User: How does this starting nanobody sit on its target, a beta-lactamase-inhibitor-like PepSY-like domain-containing protein from Deminuibacter soli?

Target: MTTAAFADGKVNAKALNHFKTNFKNAEGVEWKNNADYTRASFTWNNQHMEVFYDENGEILASSRAITLKELPINAQAKLDGKYSEYTATEAIELNSEKDGMSYYVSLVKDNTKLVLQIATDGSMSIFKKSHL

Starting nanobody: QVQLVETGGGSVQAGDSLTLSCAASERSFSTYNIGWYRQVPGKEREPVAALYWLSGITNYADSVEGRFTISRDNAKNTMYLRMSSLKPEDTAVYYCAAIRESIFGPPYTYWGQGTQVTVSS

Folding the sequences together gives this model.
């Protein structure tokens, strides 16, 4: 039986097995799939996390929710200045097997949502801009 | 799945106060944004109050600002809406919501079943 039968709405069995083994007592688990990965979103050890699995059940990336104080200090300063009119709604630390560690912050102002990608040296770029 | 259960609704008179509670089934929801919404039959569910976990900022609908207070107790996994100076126009079914943001996708929103608040003149 091939994994080609894993259409949207079904969880990859290898990913599920890895998840249950490594994230005991996870709460509020939600699974989403697309062509590129299987994603688990959950709370573990009082911390919101996401884990991204490939078709073989191996981790491509993982994230944890963080406070703004956990960002590089120069990124914090930029948020307080340039983005002072925005409300931060989420911040994460992402660990990617391919690209290493980075941070993402979701900001909202009026009908605009920005997601900033922040490198470990605190440099920023716009990852996504959308209208609510 | 996160389950939310509202309590504290009921019938009161104009000018009275009432506190709604919303208990979450998940052990911790401290990194959820939380909100209260209300719905009058035949109308869309409207936002009443929101509390953002990351910033601590609260927002209120204009019609309730100064009268309602949203709060949370993370140790008890419970959120509250303290409603004072109630008006007949506040009569509605009140819903709590917990919103788990996702940077790389749409948010996950969890709703309570609702609790009726009726304010008599």
């Amino acid at each position: 039986m091939t994994t080609a039968a894993f259409a949207d709405g079904k969880v990859n069995a290898k990913a599920l097995n890895h998840f249950k083994t490594n994230f005991k007592n996870a709460e509020g688990v939600e699974w989403k799939n697309n062509a590129d990965y299987t994603r688990a979103s959950f709370t573990w050890n009082n911390q919101h996390m996401e884990v991204f699995y490939d078709e073989n059940g191996e981790i491509l990336a993982s994230s944890r929710a963080i406070t703004l104080k956990e960002l590089p200090i120069n990124a914090q300063a930029k948020l307080d200045g340039k983005y002072s009119e925005y409300t931060a709604t989420e911040a994460i630390e992402l660990n990617s097997e391919k690209d290493g560690m980075s941070y993402y912050v979701s900001l909202v102002k009026d009908n605009t949502k920005l997601v900033l990608q922040i490198a470990t040296d605190g440099s920023m770029s716009i990852f996504k801009k959308s209208h609510l | 799945q996160v389950q939310l259960v509202e309590t504290g609704g009921g019938s009161v008179q104009a000018g009275d106060s009432l506190t709604l509670s919303c208990a979450a089934s998940e052990r911790s929801f401290s990194t959820y944004n939380i909100g209260w919404y209300r719905q009058v039959p035949g109308k869309e569910r409207e936002p009443v109050a929101a509390l953002y976990w990351l910033s601590g900022i609260t927002n209120y609908a204009d019609s309730v600002e100064g009268r309602f207070t949203i709060s949370r107790d993370n140790a008890k996994n419970t959120m509250y809406l303290r409603m004072s100076s109630l008006k007949p126009e506040d009569t509605a079914v009140y819903y709590c919501a917990a919103i788990r943001e996702s940077i790389f996708g749409p948010p996950y929103t969890y709703w309570g079943q609702g609790t009726q608040v009726t304010v008599s003149s």

Reply: The structures and effects described here are all computed, and none rests on a binding measurement. Numbering runs sequentially along each chain, without an antibody scheme.

The binder lies mostly across the target's strands. CDR1 reaches target E27, N46 and T89, while CDR2 covers A65, T67, L68 and T87 to A91. In CDR3, binder I103 and F104 rest on a hydrophobic patch including target F52, I92, L94 and F127, and binder R100, S102 and Y108 hydrogen-bond to a polar area around target R39, S41 and E50. This design is our first reference.

User: What happens with Y52->M and G105->R in the binder?

Reply: Predicted affinity is much lower. In CDR2, Y52 lay against target T87 and T89, whereas methionine only grazes T89. In CDR3, the new arginine forms a salt bridge with target E50 but presses against the like-charged R39, which glycine hardly reached. Lost packing or repulsion could be responsible.

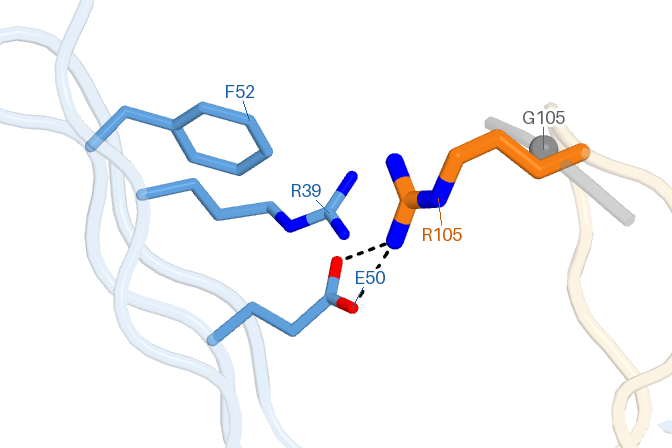
G105->R beside target R39, E50 and F52, with the old side chain gray, the new one orange and target residues blue. Here and below, any dashes link polar atoms that lie close in one sampled model; a bond that most other predictions lack is treated as absent in the text.

User: And E101->D, in CDR3?

Reply: Predicted affinity is about the same, so the reference stays. Aspartate keeps the contact with target E90, adding hydrogen bonds to E90 and S106 and a salt bridge with K113. Binder R100 pairs with target E90 but loses hydrogen bonds to G28 and S41, so the changes may cancel.

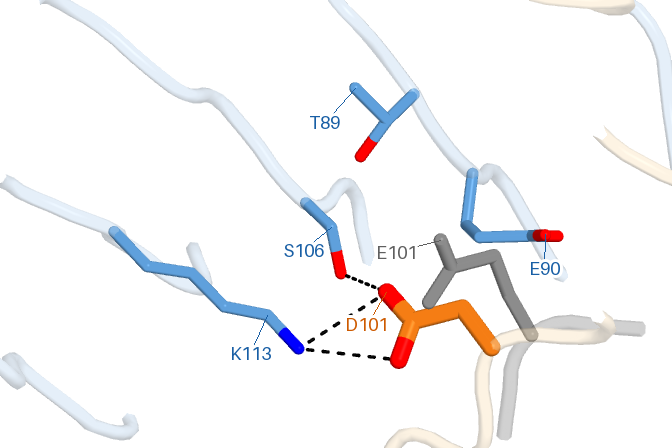
E101->D with target T89, E90, S106 and K113.

User: What about Y32->R with Y108->L?

Reply: Together they lower predicted affinity. CDR1 position 32 hardly meets the target with either side chain. In CDR3, leucine still touches target E30 and K32, but loses the tyrosine's contact with S41 and hydrogen bond to R39. That loss is plausibly costly, though untested alone.

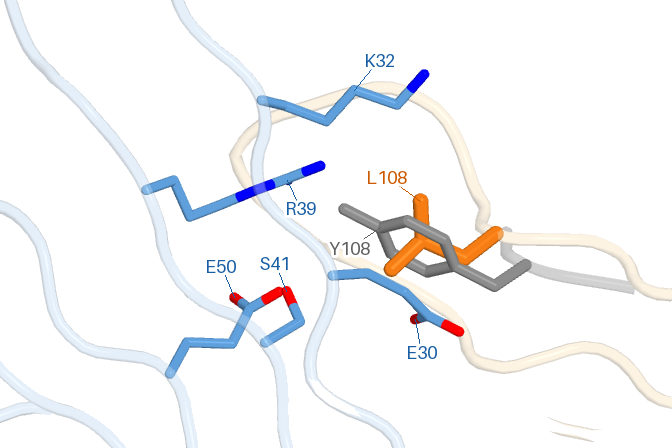
Y108->L with target E30, K32, R39, S41 and E50.

User: How do T31->I and G105->T fare?

Reply: Predicted affinity falls sharply. Both old residues only skimmed the target. Now isoleucine in CDR1 leans on target Q47 and H48, and threonine hydrogen-bonds to R39, while binder Y108 loses touch with target K32 and S41. These contacts don't clearly explain so large a drop.

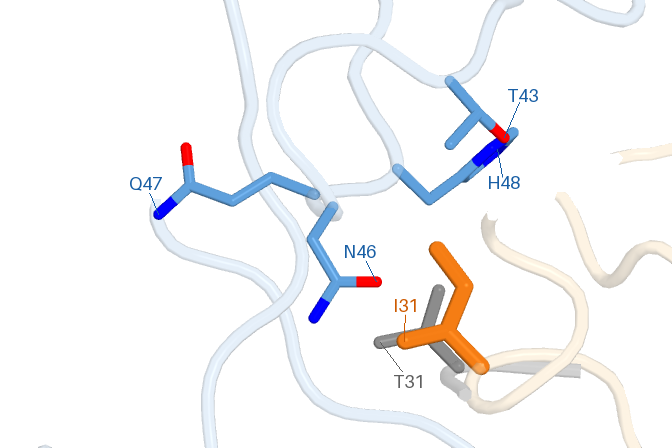
T31->I with target T43, N46, Q47 and H48.

User: What does S55->W do alongside E101->H?

Reply: The pair gives much lower predicted affinity. Tryptophan spreads over target T67, L68 and A88 to A91, where the CDR2 serine made little contact, and histidine retains little of the glutamate's contact with target E90. The binder shifts, losing hydrogen bonds from its N33 and W53, perhaps to accommodate the large ring.

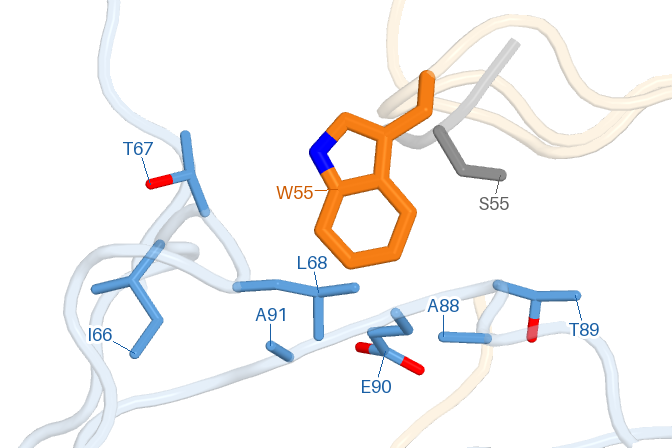
S55->W, with the old binder laid onto the new pose, near target T67, L68 and A88 to A91.

User: What comes of F104->Y?

Reply: Predicted affinity is higher, and this becomes the reference. The CDR3 ring keeps target F52 and L94, leaves I92, Y104 and F127, and reaches A61. The pose shifts, and binder R27 gains a salt bridge with target E30. The added hydroxyl has no evident hydrogen-bond partner, so the benefit may come from the new seating.

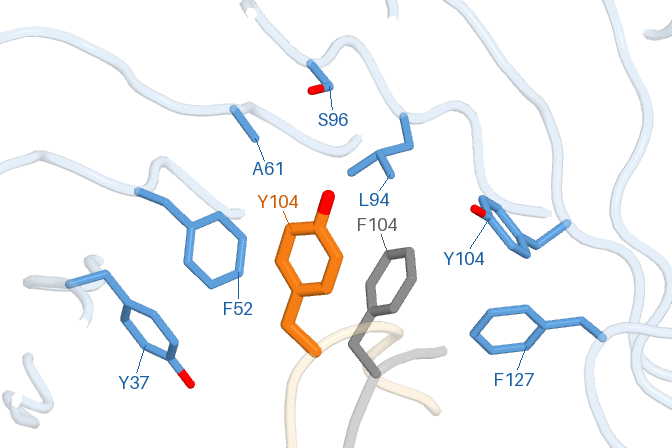
F104->Y with target Y37, F52, A61, L94 and F127.

User: How about L54->F with Y110->E?

Reply: This trial has lower predicted affinity, and the pose moves. In CDR2, phenylalanine gives up the leucine's contacts with target L68 and A88 to A91, settling on A65 to T67. At the end of CDR3, Y110 hydrogen-bonded to target E30, whereas glutamate holds no lasting contact, possibly through charge repulsion. Either mutation could be at fault.

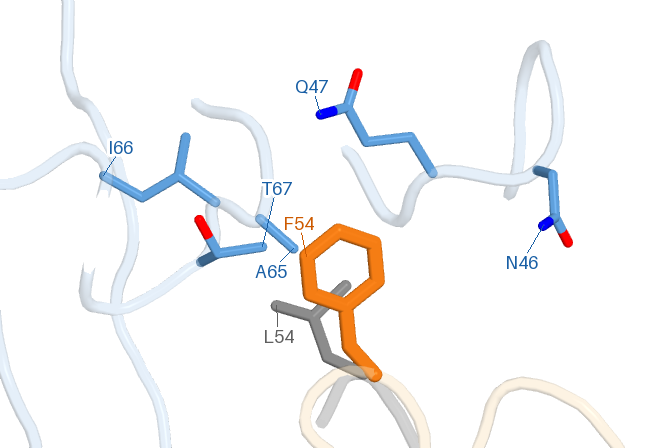
L54->F, with the old binder laid onto the new pose, near target A65, I66 and T67.

User: And E101->Y?

Reply: Predicted affinity goes down. Tyrosine keeps the backbone hydrogen bond to target E90 and touches V115, but cannot make the salt bridge with K113 that glutamate has in this reference. Binder R100 also loses its bridge to target E90. Since aspartate was tolerated earlier, negative charge seems useful here.

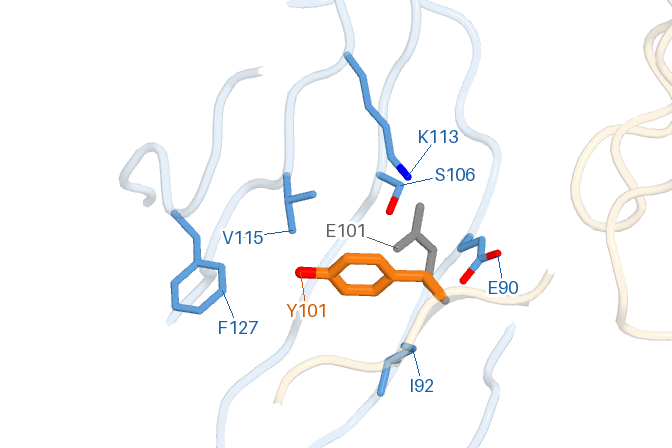
E101->Y with target E90, S106, K113 and V115.

User: What follows from S102->G and Y108->L?

Reply: A large drop in predicted affinity. In the reference, both CDR3 residues hydrogen-bond to target E50, and Y108 also bonds to R39 and lies across S41 and H48. Glycine and leucine lack the hydroxyls and make only faint contact, probably leaving this charged area short of partners.

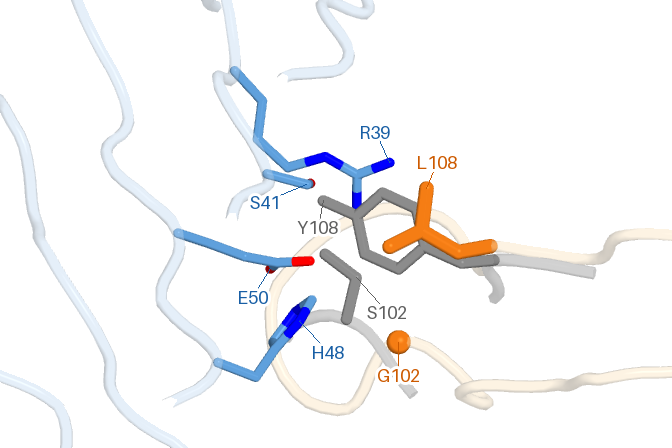
Y108->L and S102->G with target R39, S41, H48 and E50.

User: What about S28->T with L54->A?

Reply: Predicted affinity rises, and both mutations enter the reference. CDR1 position 28 remains peripheral. Alanine sheds most of the leucine's contacts, keeping target E90, but forms a backbone-to-backbone hydrogen bond with L68. Binder W53 gains target I66 and T67. A smaller side chain may let CDR2 come closer, although neither mutation is isolated.

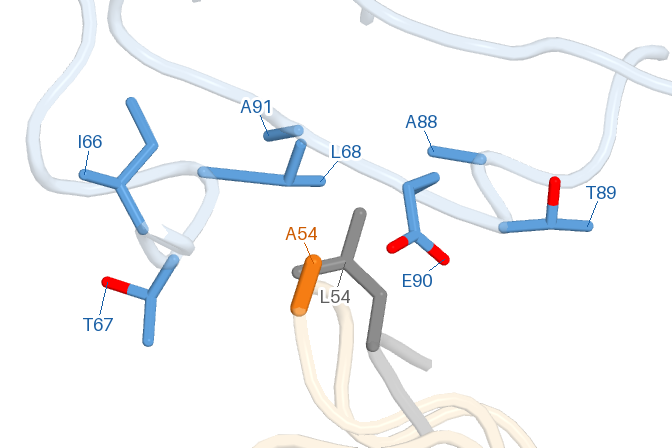
L54->A with target I66 to L68 and A88 to A91.

User: And S55->L?

Reply: Predicted affinity is far lower. In this reference, serine touches target L68 and A88 and hydrogen-bonds to the A88 backbone. Leucine touches both but loses the bond, and binder W53 comes away from target I66 and T67. As with tryptophan earlier, the position seems poorly suited to bulk.

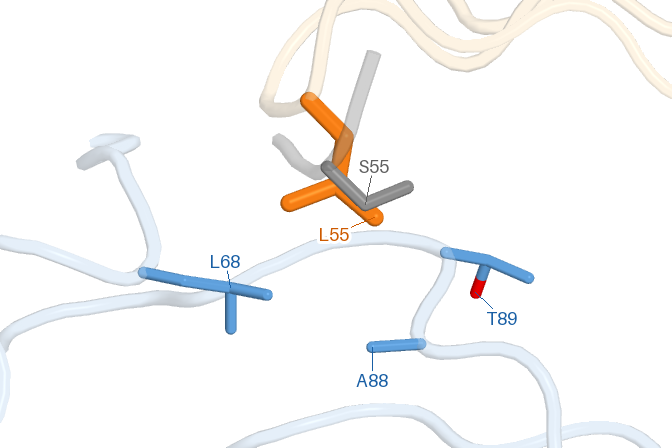
S55->L with target L68, A88 and T89.

User: What does R27->V do?

Reply: It lowers predicted affinity. The CDR1 arginine lay against target G28, and valine meets E27 instead. Farther away, binder E101 loses hydrogen bonds to target E90 and S106. Positive charge may suit the acidic edge around target E27 and E30, but the local contacts explain little.

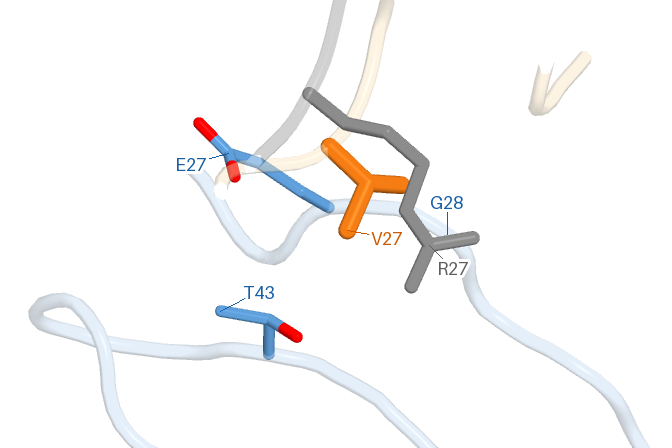
R27->V with target E27, G28 and T43.

User: How does I103->Y fare with Y108->R?

Reply: Predicted affinity drops steeply, and the binder shifts. Tyrosine at 103 stays on the hydrophobic patch, trading target L94 for V115. Arginine at 108 forms a salt bridge with target E30, but abandons the hydrogen bonds to R39 and E50 and sits near R39's positive charge. That looks costly, though the extra bulk at 103 may contribute.

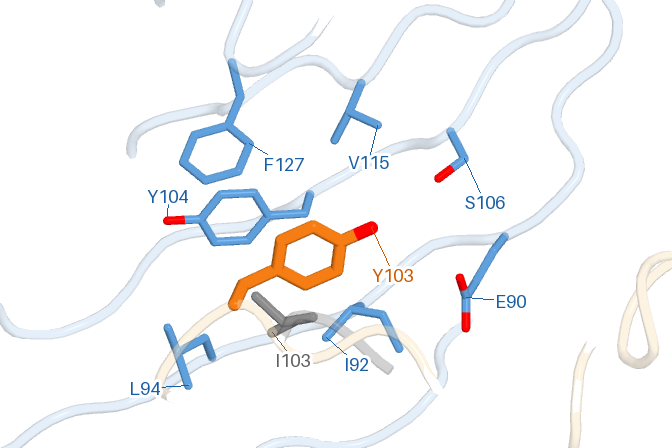
I103->Y with target I92, L94, Y104, V115 and F127.

User: What about T31->S?

Reply: Predicted affinity improves, making this the reference. Like threonine, serine touches target Q47 and hydrogen-bonds to the H48 backbone, while binder Y104 regains contact with target L94. Removing a methyl group may ease the fit, but such similar contacts leave the reason uncertain.

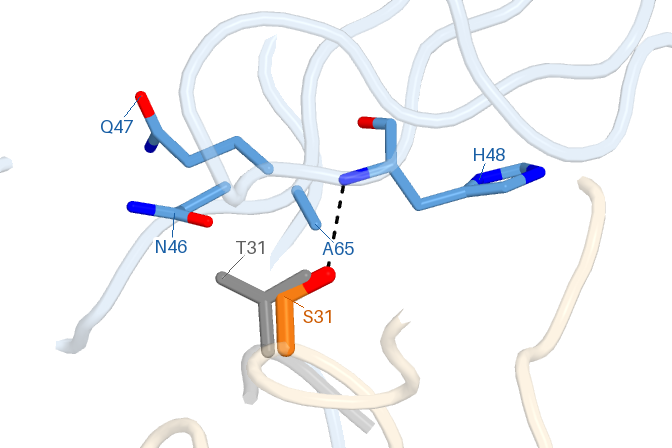
T31->S with target N46, Q47, H48 and A65.

User: And T28->N?

Reply: Predicted affinity is essentially unchanged, and threonine stays. It made a backbone hydrogen bond to target E27, while asparagine bonds to E27, T43 and N46. Binder S30 loses its own bond to target N46, and polar bonds at this edge may do little more than replace water.

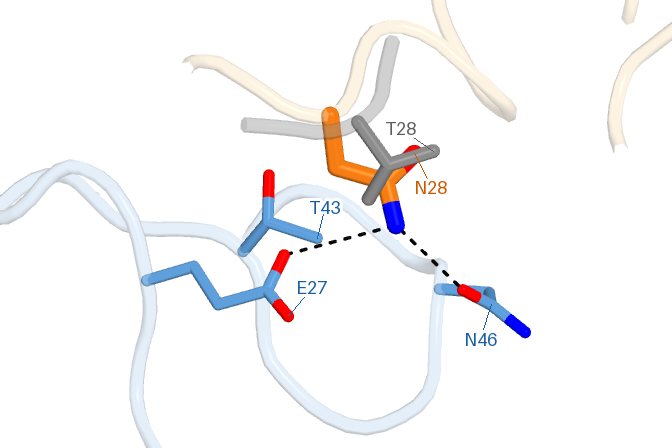
T28->N with target E27, T43 and N46.

User: What happens with W53->A?

Reply: Predicted affinity is lower. The CDR2 tryptophan covered target A65, I66 and T67, and alanine scarcely reaches T67. Binder S55 also loses contact with target L68, suggesting that the broad ring helps seat the whole loop.

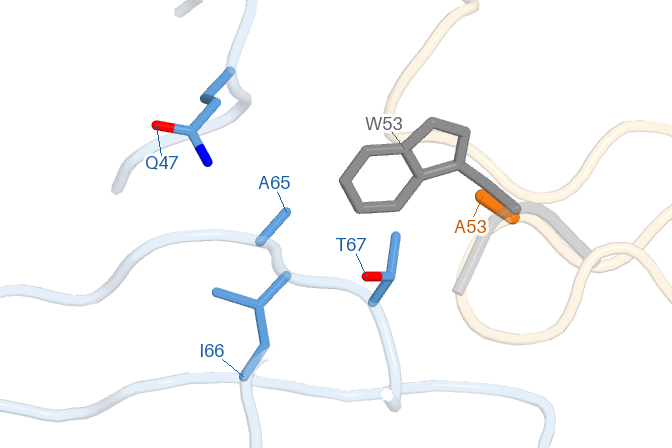
W53->A with target Q47, A65, I66 and T67.

User: Which design is best overall, and what does this target want?

Reply: The best carries S28->T, T31->S, L54->A and F104->Y. Its predicted affinity is much higher than the starting design's, and its interface is modelled with confidence.

Final nanobody: QVQLVETGGGSVQAGDSLTLSCAASERTFSSYNIGWYRQVPGKEREPVAALYWASGITNYADSVEGRFTISRDNAKNTMYLRMSSLKPEDTAVYYCAAIRESIYGPPYTYWGQGTQVTVSS

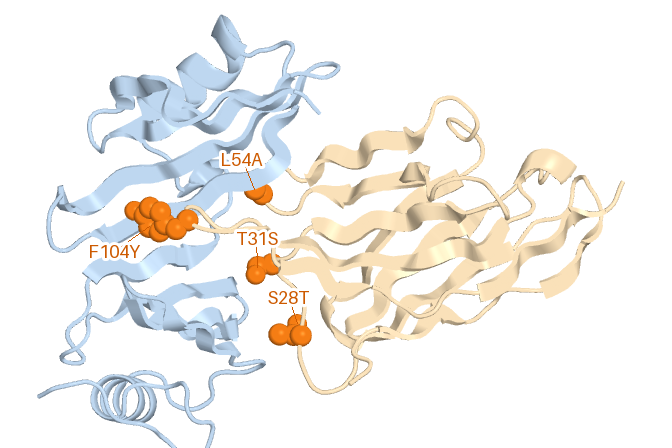
The final complex, with the target pale blue, the binder pale orange and side chains that differ from the start as orange spheres.

In CDR3, the predictions favor an acidic residue at binder 101 near target K113, and tyrosine over phenylalanine at 104 against target F52 and L94. Binder I103 covers the neighboring hydrophobic patch, and the hydroxyls of binder S102 and Y108 serve target E50 and R39, though these three were only changed in pairs.

In CDR2, they favor the large ring of W53 over target A65 to T67, followed by small residues that reach the target's backbone: serine at 55 and probably alanine at 54. In CDR1, they favor arginine at 27 and serine at 31, while 28 accepts threonine or asparagine.

They argue against bulk at binder 55, losing the charge at 101 and, less certainly, replacing G105 or Y108, including with arginines that face target R39. Extra contacts alone do not reliably raise predicted affinity.